Shaping a minibinder against a GNAT family N-acetyltransferase

The target was a GNAT family N-acetyltransferase from Paenibacillaceae.

Target sequence: MAELHYRSAGAADVPLLAEMNQELIRDEGSRNKMSLAELAQRMAGWLGAKEWEARLLLCGEEAVGYALYQYREQGAEAYLRQYMIRREYRNRGYGLAGIRLLRERLGDVPTLSLDVLDANAAGRRFWARAGFVPDYIHMRLEQSRPADPDLGRAPNPPSDDSACFDPSVQ

Starting minibinder: MKLSKNPDEWTEEDWERLREAARKRMGEFVLPLFDAFREEMKEEGWEEYKENKKRLLKMFVGVDIDDL

The two are predicted to dock like this:
């Protein structure tokens, strides 16, 4: 029986991580416009930095997703910058299981924190199910006239009148 | 560039040519990553995680190992 586990990502994994990062950016509705090559460059930078950890989430030999996180506050906080399950592996429980495994690896670190785009309703529901609670809201005002700001936001379907705000990120 | 289909057979000269190809293709920012990749190849060999290694060669160096 194939079991779910993490392994550390190395240099050879950067292209795959960049592809998964690109998928994450699309799925969360991010305004990030980085090319695949630029995403790979950024990921390589994180792998080379001591405070960052990137880990592939594997089921057997299949990469089903990844986690990228940074220790902060002298180890009192782990900030989860990126976490995703590849589309073809979703709805199989891997998302929550991957967070449980990550928490086990983090051991006695008191806080695991993250940011989620306000417009990413599915992500917000997932993180609530994983036990996260909101802390603060990041807000933006775009001053350039116009360059028609509309919309790194993706409105939810009808009956949602609160999603007029537009966060940033990643 | 003439390369063995078996990367475990690549010589120092092969690796230096590949490094220069990566630099030309991606710019100097890629070189620490390429050097780390080379060290991983030295320790693990080609077969371990080889599909990811193929991706790296194709993306960063412009080499498709399956076409050699």
């Amino acid at each position: 029986m194939a079991e779910l586990h993490y392994r550390s990502a190395g240099a050879a994994d950067v292209p795959l991580l960049a592809e998964m990062n690109q998928e994450l950016i699309r799925d969360e509705g991010s305004r990030n416009k980085m090319s695949l090559a630029e995403l790979a460059q950024r990921m390589a930078g994180w792998l080379g930095a001591k405070e960052w950890e990137a880990r592939l989430l594997l089921c057997g030999e299949e990469a089903v997703g990844y986690a990228l996180y940074q220790y902060r506050e002298q180890g009192a906080e782990a900030y989860l910058r990126q976490y995703m399950i590849r589309r073809e592996y979703r709805n199989r429980g891997y998302g929550l299981a991957g967070i449980r495994l990550l928490r086990e690896r983090l051991g006695d670190v008191p806080t695991l924190s993250l940011d989620v785009l306000d417009a990413n309703a599915a992500g917000r529901r997932f993180w609530a199910r994983a036990g996260f609670v909101p802390d603060y809201i990041h807000m933006r005002l775009e001053q350039s006239r116009p360059a028609d700001p509309d919309l790194g936001r993706a409105p939810n379907p009808p009956s949602d009148d609160s999603a007029c705000f537009d966060p940033s990120v990643q | 560039m003439k390369l063995s289909k078996n990367p475990d057979e690549w010589t120092e000269e092969d690796w230096e040519r590949l490094r220069e190809a990566a630099r030309k293709r991606m710019g100097e920012f890629v070189l620490p990553l390429f050097d780390a990749f080379r060290e991983e190849m030295k320790e693990e060999g080609w077969e371990e995680y080889k599909e990811n290694k193929k991706r790296l060669l194709k993306m960063f160096v412009g080499v498709d190992i399956d076409d050699l």

Every structure here was computed, and every effect on binding comes from a calculated assessment of the interface rather than from an experiment.

We begin with N52S, in the binder's third helix, which ranked better than the starting design. The asparagine had hydrogen-bonded to target D13. Serine kept that bond, added one to target R7, and lay against A12 and D13. Nearby contacts shifted too: binder L56 reached target A12 and F60 reached P15, while K53 lost A12 and L33 lost A44. A shorter polar side chain may have let the helix settle closer. This became the working design.

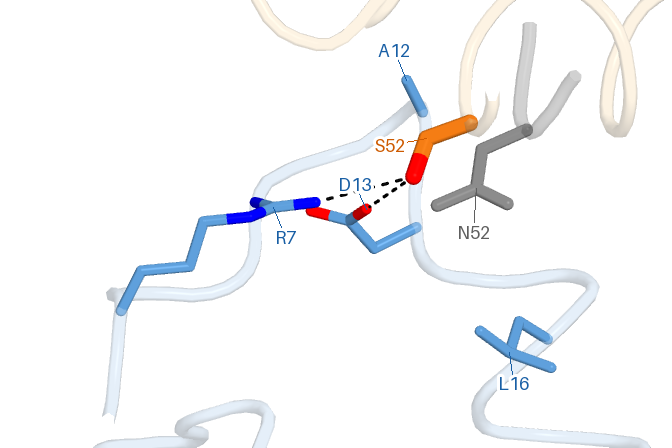
N52S beside target R7, A12, D13 and L16, with the old side chain gray, the new one orange and target residues blue. Dashes in these pictures mark polar contacts in a single prediction; the text goes by what most predictions agree on, which may be fewer bonds.

Round two made the change F60Y, farther along the same helix, and the modelled interface improved. Tyrosine touched target P15 and A40, just as phenylalanine had, and binder L33 regained target A44. No hydrogen bond appeared for the added hydroxyl, so the contacts at this position do not really explain the gain. We carried Y60 forward.

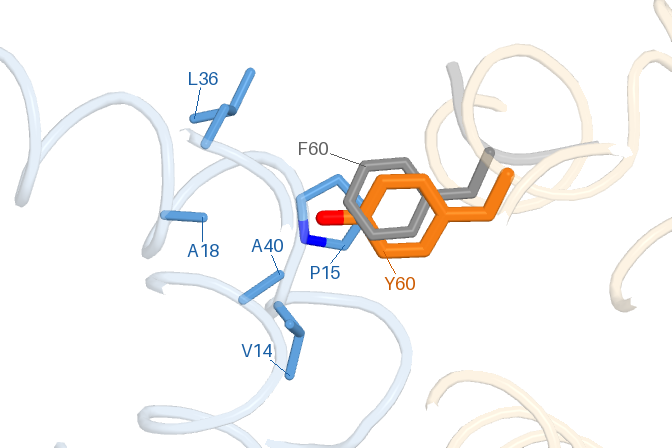
F60Y with target V14, P15, A18, L36 and A40.

Next came L56F, one helical turn back, which was predicted to bind more tightly. Leucine had rested on target A12 and P15. Phenylalanine held both and extended to A11, while binder M59 picked up P15. Alanine and proline offer a low, nonpolar surface, and a broad aromatic ring plausibly covered it more fully. The working design now carried N52S+F60Y+L56F.

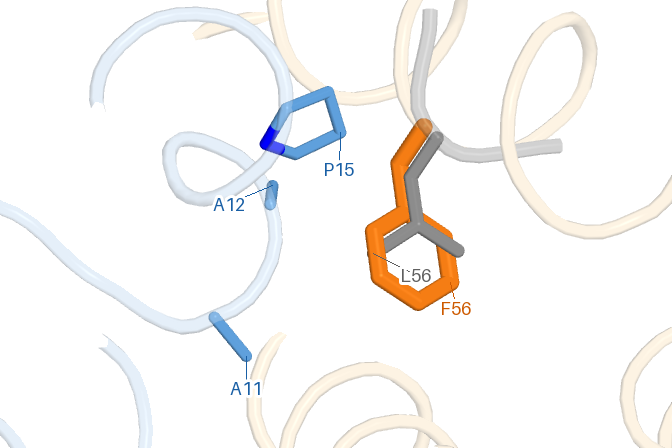
L56F with target A11, A12 and P15.

In round four, S52M ranked far worse. Serine had sat against target A12, hydrogen-bonding to R7 and D13; with methionine, the binder could not be placed reliably, so there were no new contacts to inspect. A long, nonpolar side chain seems a poor match for a tight spot beside charged residues. Serine stayed.

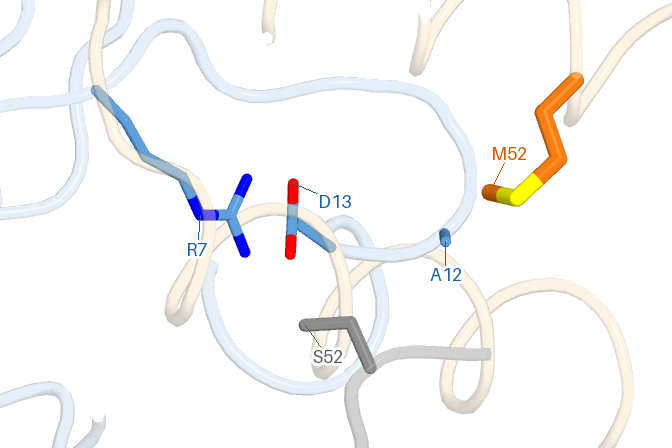
S52M overlaid on the earlier pose, near target R7, A12 and D13.

Round five moved to the binder's second helix with L33F, a large predicted loss. Leucine had nestled among target A11, V14 and A44, and the phenylalanine variant had no dependable docking position. Both side chains are hydrophobic, so the likely trouble was the size and rigidity of the ring. The change was dropped.

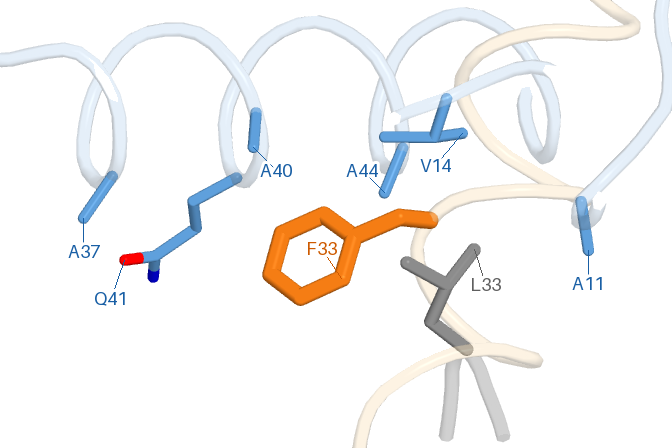
L33F superimposed on the earlier pose, with target A11, V14, A40 and A44 among the residues drawn.

E40R, also in the second helix, was predicted to destabilize the complex severely. The glutamate had lain against target G10 and A11 and hydrogen-bonded to the backbone of A11 and A12, where a loop runs into a helix. Backbone NH groups at the start of a helix lack their usual partners, and a carboxylate caps them well. Arginine, a positively charged donor, presumably could not take over that job, and its variant found no convincing pose. We kept E40.

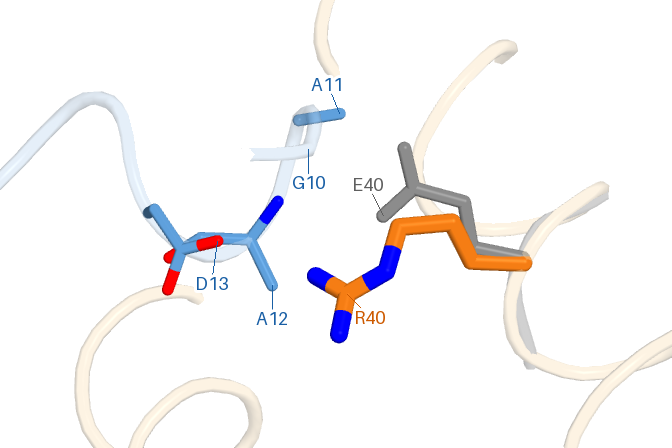
E40R placed on the earlier pose, beside target G10, A11, A12 and D13.

With L33D in round seven, the modelled interface deteriorated sharply. Leucine's contacts with target A11, V14 and A44 gave way to an arrangement too uncertain to interpret. Aspartate is shorter and charged, and burying it against that nonpolar patch would probably cost its surrounding water with little in return. Leucine remained.

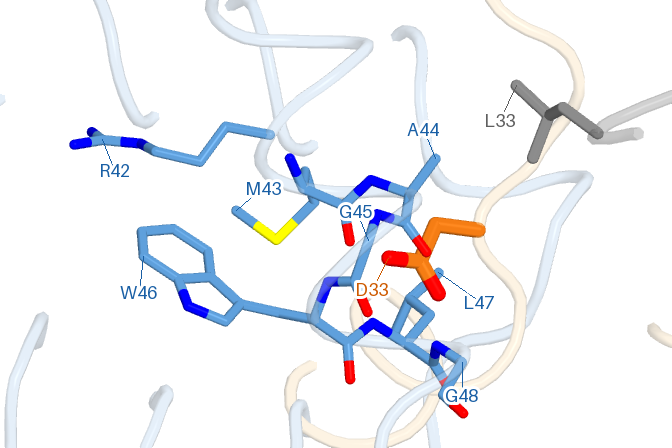
L33D overlaid on the earlier pose, with the target stretch from R42 to G48.

Round eight tried S52A, and the design was predicted to bind far more weakly. No trustworthy complex emerged. Alanine is essentially serine without its hydroxyl, so it should fit beside target A12, but its side chain cannot hydrogen-bond to R7 or D13. Taken with methionine, this suggests that the position needed polar bonding as well as compactness. The working design was unchanged.

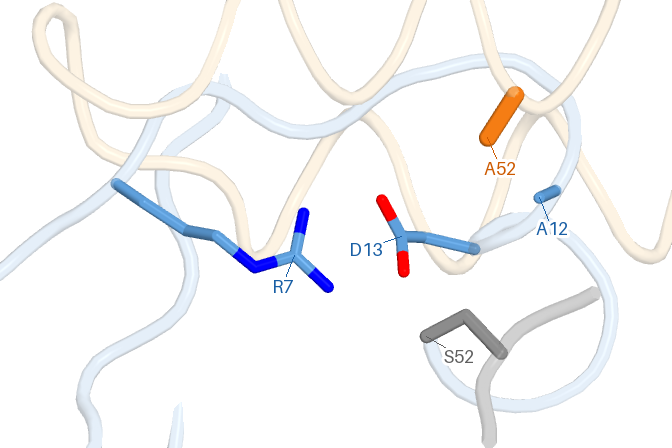
S52A superimposed on the earlier pose, near target R7, A12 and D13.

E40F, in round nine, brought a large predicted loss and left the binder's placement unresolved. A phenyl ring might cover target G10 and A11, but it cannot replace glutamate's hydrogen bonds to the backbone of A11 and A12. Nonpolar bulk was apparently no substitute, and we set the change aside.

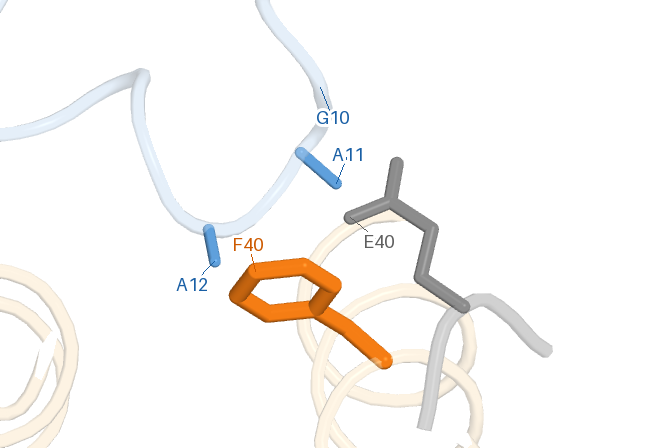
E40F with target G10, A11 and A12.

The tenth round, L33Y, ranked far worse. Here the model showed a shifted binder. Tyrosine kept leucine's contacts with target V14 and A44 but exchanged A11 for P15. Binder A36 came against target A11 and A12, and binder E51 formed a backbone hydrogen bond with target E61. Meanwhile, binder F29 lost target Q41, F37 lost A12, and E40 lost G10. Making room for the ring seems to have pulled the second helix from its seat, and the new contacts did not compensate. L33 was retained.

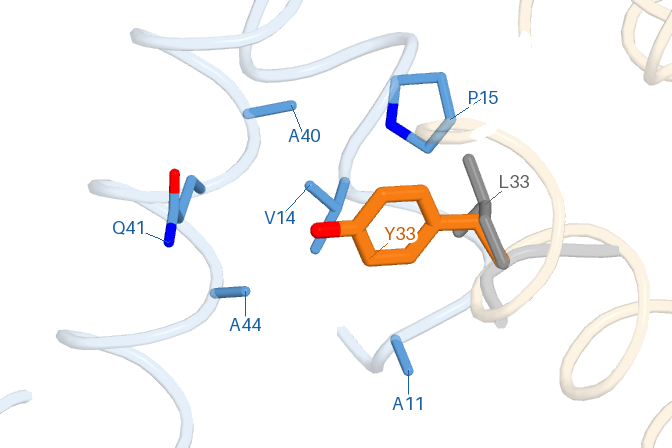
L33Y with the old binder laid onto the new pose, showing target A11, V14, P15, A40, Q41 and A44.

For L33W, the prediction was much weaker binding, with no well-defined pose. Tryptophan is larger still than phenylalanine or tyrosine, and the space leucine occupied between target A11, V14 and A44 probably could not hold it. We stayed with leucine.

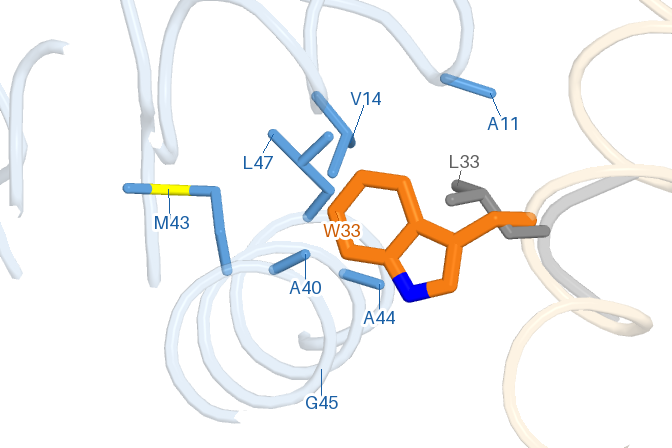
L33W placed on the earlier pose, with target residues including A11, V14, A40 and A44.

Round twelve made the change F29Y, earlier in the second helix, and it ranked worse. Phenylalanine had touched target A40 and Q41. Tyrosine kept Q41 but traded A40 for A37, and gained no hydrogen bond. Perhaps the hydroxyl nudged the ring off a better resting place. The same substitution had brought a predicted gain at position 60, so its value depended on the surroundings. F29 stayed.

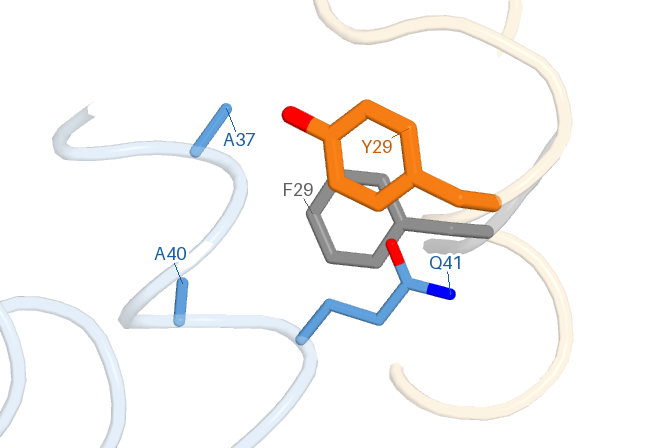
F29Y with target A37, A40 and Q41.

Y49Q, in the loop before the binder's third helix, left predicted binding about the same. Tyrosine had leaned against target R7; glutamine did so too and added a hydrogen bond to it. At an exposed site, such a bond may merely replace one with water, or offset the loss of the ring. The working design kept tyrosine.

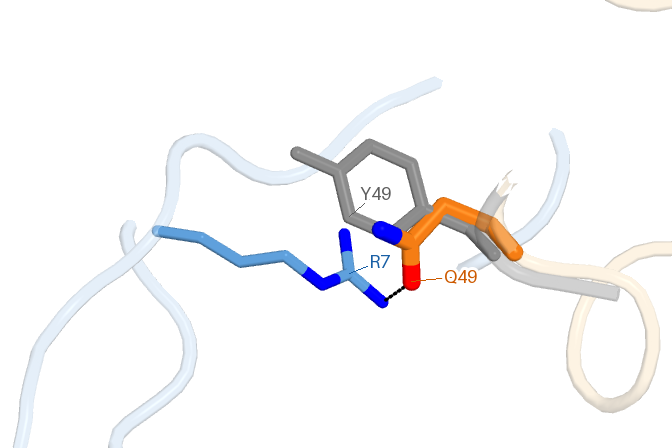
Y49Q beside target R7.

In round fourteen, Y49N made no appreciable difference to the ranking. Asparagine, like glutamine, preserved tyrosine's contact with target R7 and also hydrogen-bonded to it. The loop apparently accommodated a ring or an amide of either length, and the change was not adopted.

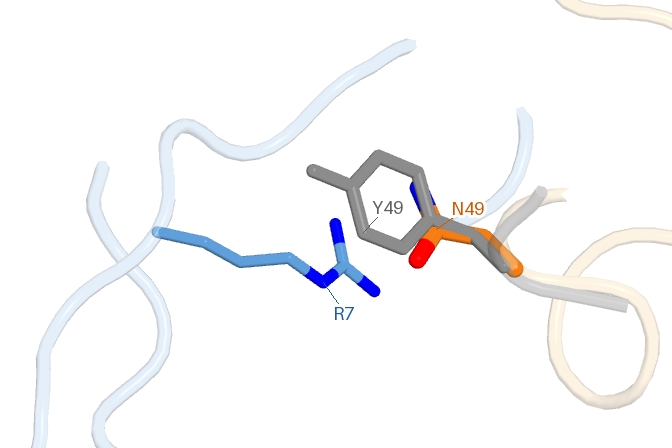
Y49N beside target R7.

F37L, back in the second helix, was predicted to destabilize the complex greatly. Phenylalanine had contacted only target A12, yet the leucine variant could not be docked with any certainty. That contact hardly explains so large an effect. The ring may also have supported the binder's own helices, though that is a guess. We kept F37.

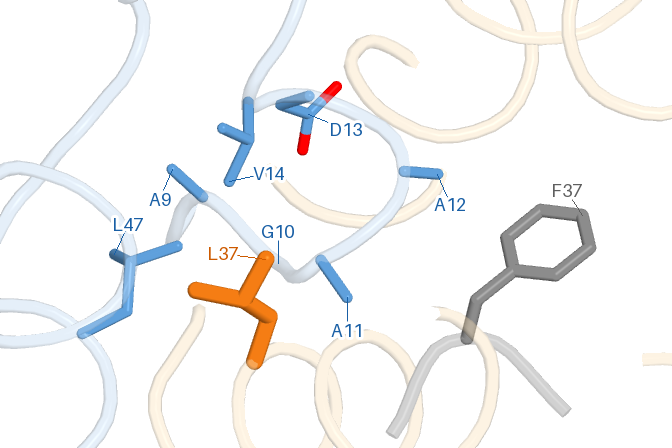
F37L overlaid on the earlier pose, with target A9 through V14 and L47.

Round sixteen tried E40L, and the modelled interface deteriorated badly, leaving no credible pose. Leucine is fairly close to glutamate in size and might have touched target G10 and A11, but it offers nothing for the backbone of A11 and A12 to bond with. Like arginine and phenylalanine, it lacks a side-chain hydrogen-bond acceptor, the simplest explanation for all three results. Glutamate stayed.

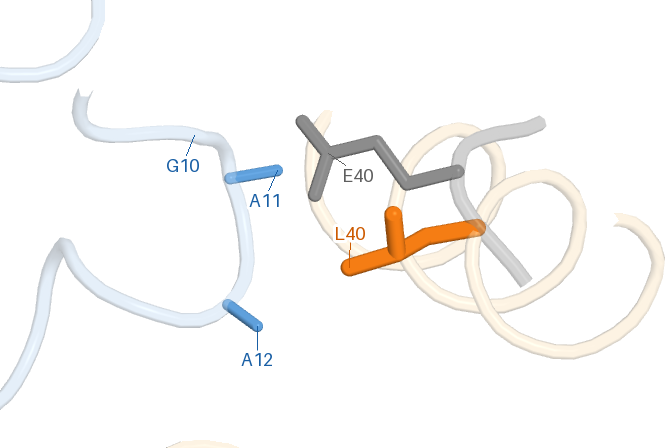
E40L with target G10, A11 and A12.

The best design overall was therefore N52S+F60Y+L56F, with all its changes in the third helix. It ranked far better than the start, and its interface was predicted with confidence.

Final sequence: MKLSKNPDEWTEEDWERLREAARKRMGEFVLPLFDAFREEMKEEGWEEYKESKKRFLKMYVGVDIDDL

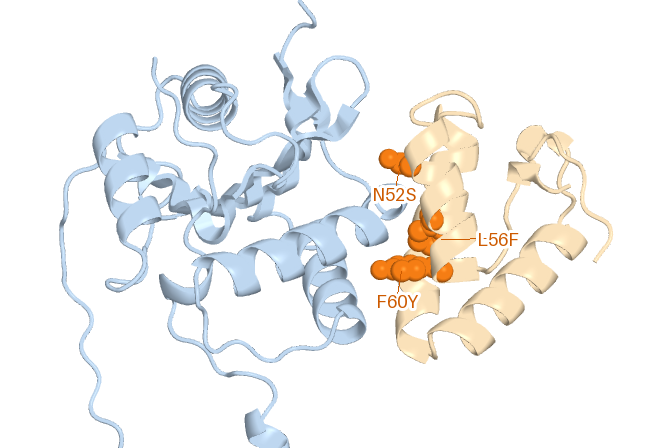
The whole final complex, with the target pale blue, the binder pale orange and the side chains from N52S+F60Y+L56F as orange spheres.

So what does this target want? The predictions favor a binder that covers the nonpolar surface formed by target A11, A12, V14, P15, A40 and A44, with precise polar anchors alongside. One anchor was binder E40, whose carboxylate met the backbone of target A11 and A12. The other was binder S52, a small hydroxyl-bearing residue between target R7 and D13.

For the nonpolar surface, the predictions favor aromatic rings at binder F56 and Y60, on either side of target P15, along with phenylalanine at 29 and 37 and a medium-sized leucine at 33. Binder R55 and M59 also touched P15 but were never varied, and position 49 tolerated tyrosine, glutamine or asparagine. The predictions argue against a ring or an acid at 33, a positive or nonpolar residue at 40, a nonpolar residue at 52, leucine at 37 and tyrosine at 29.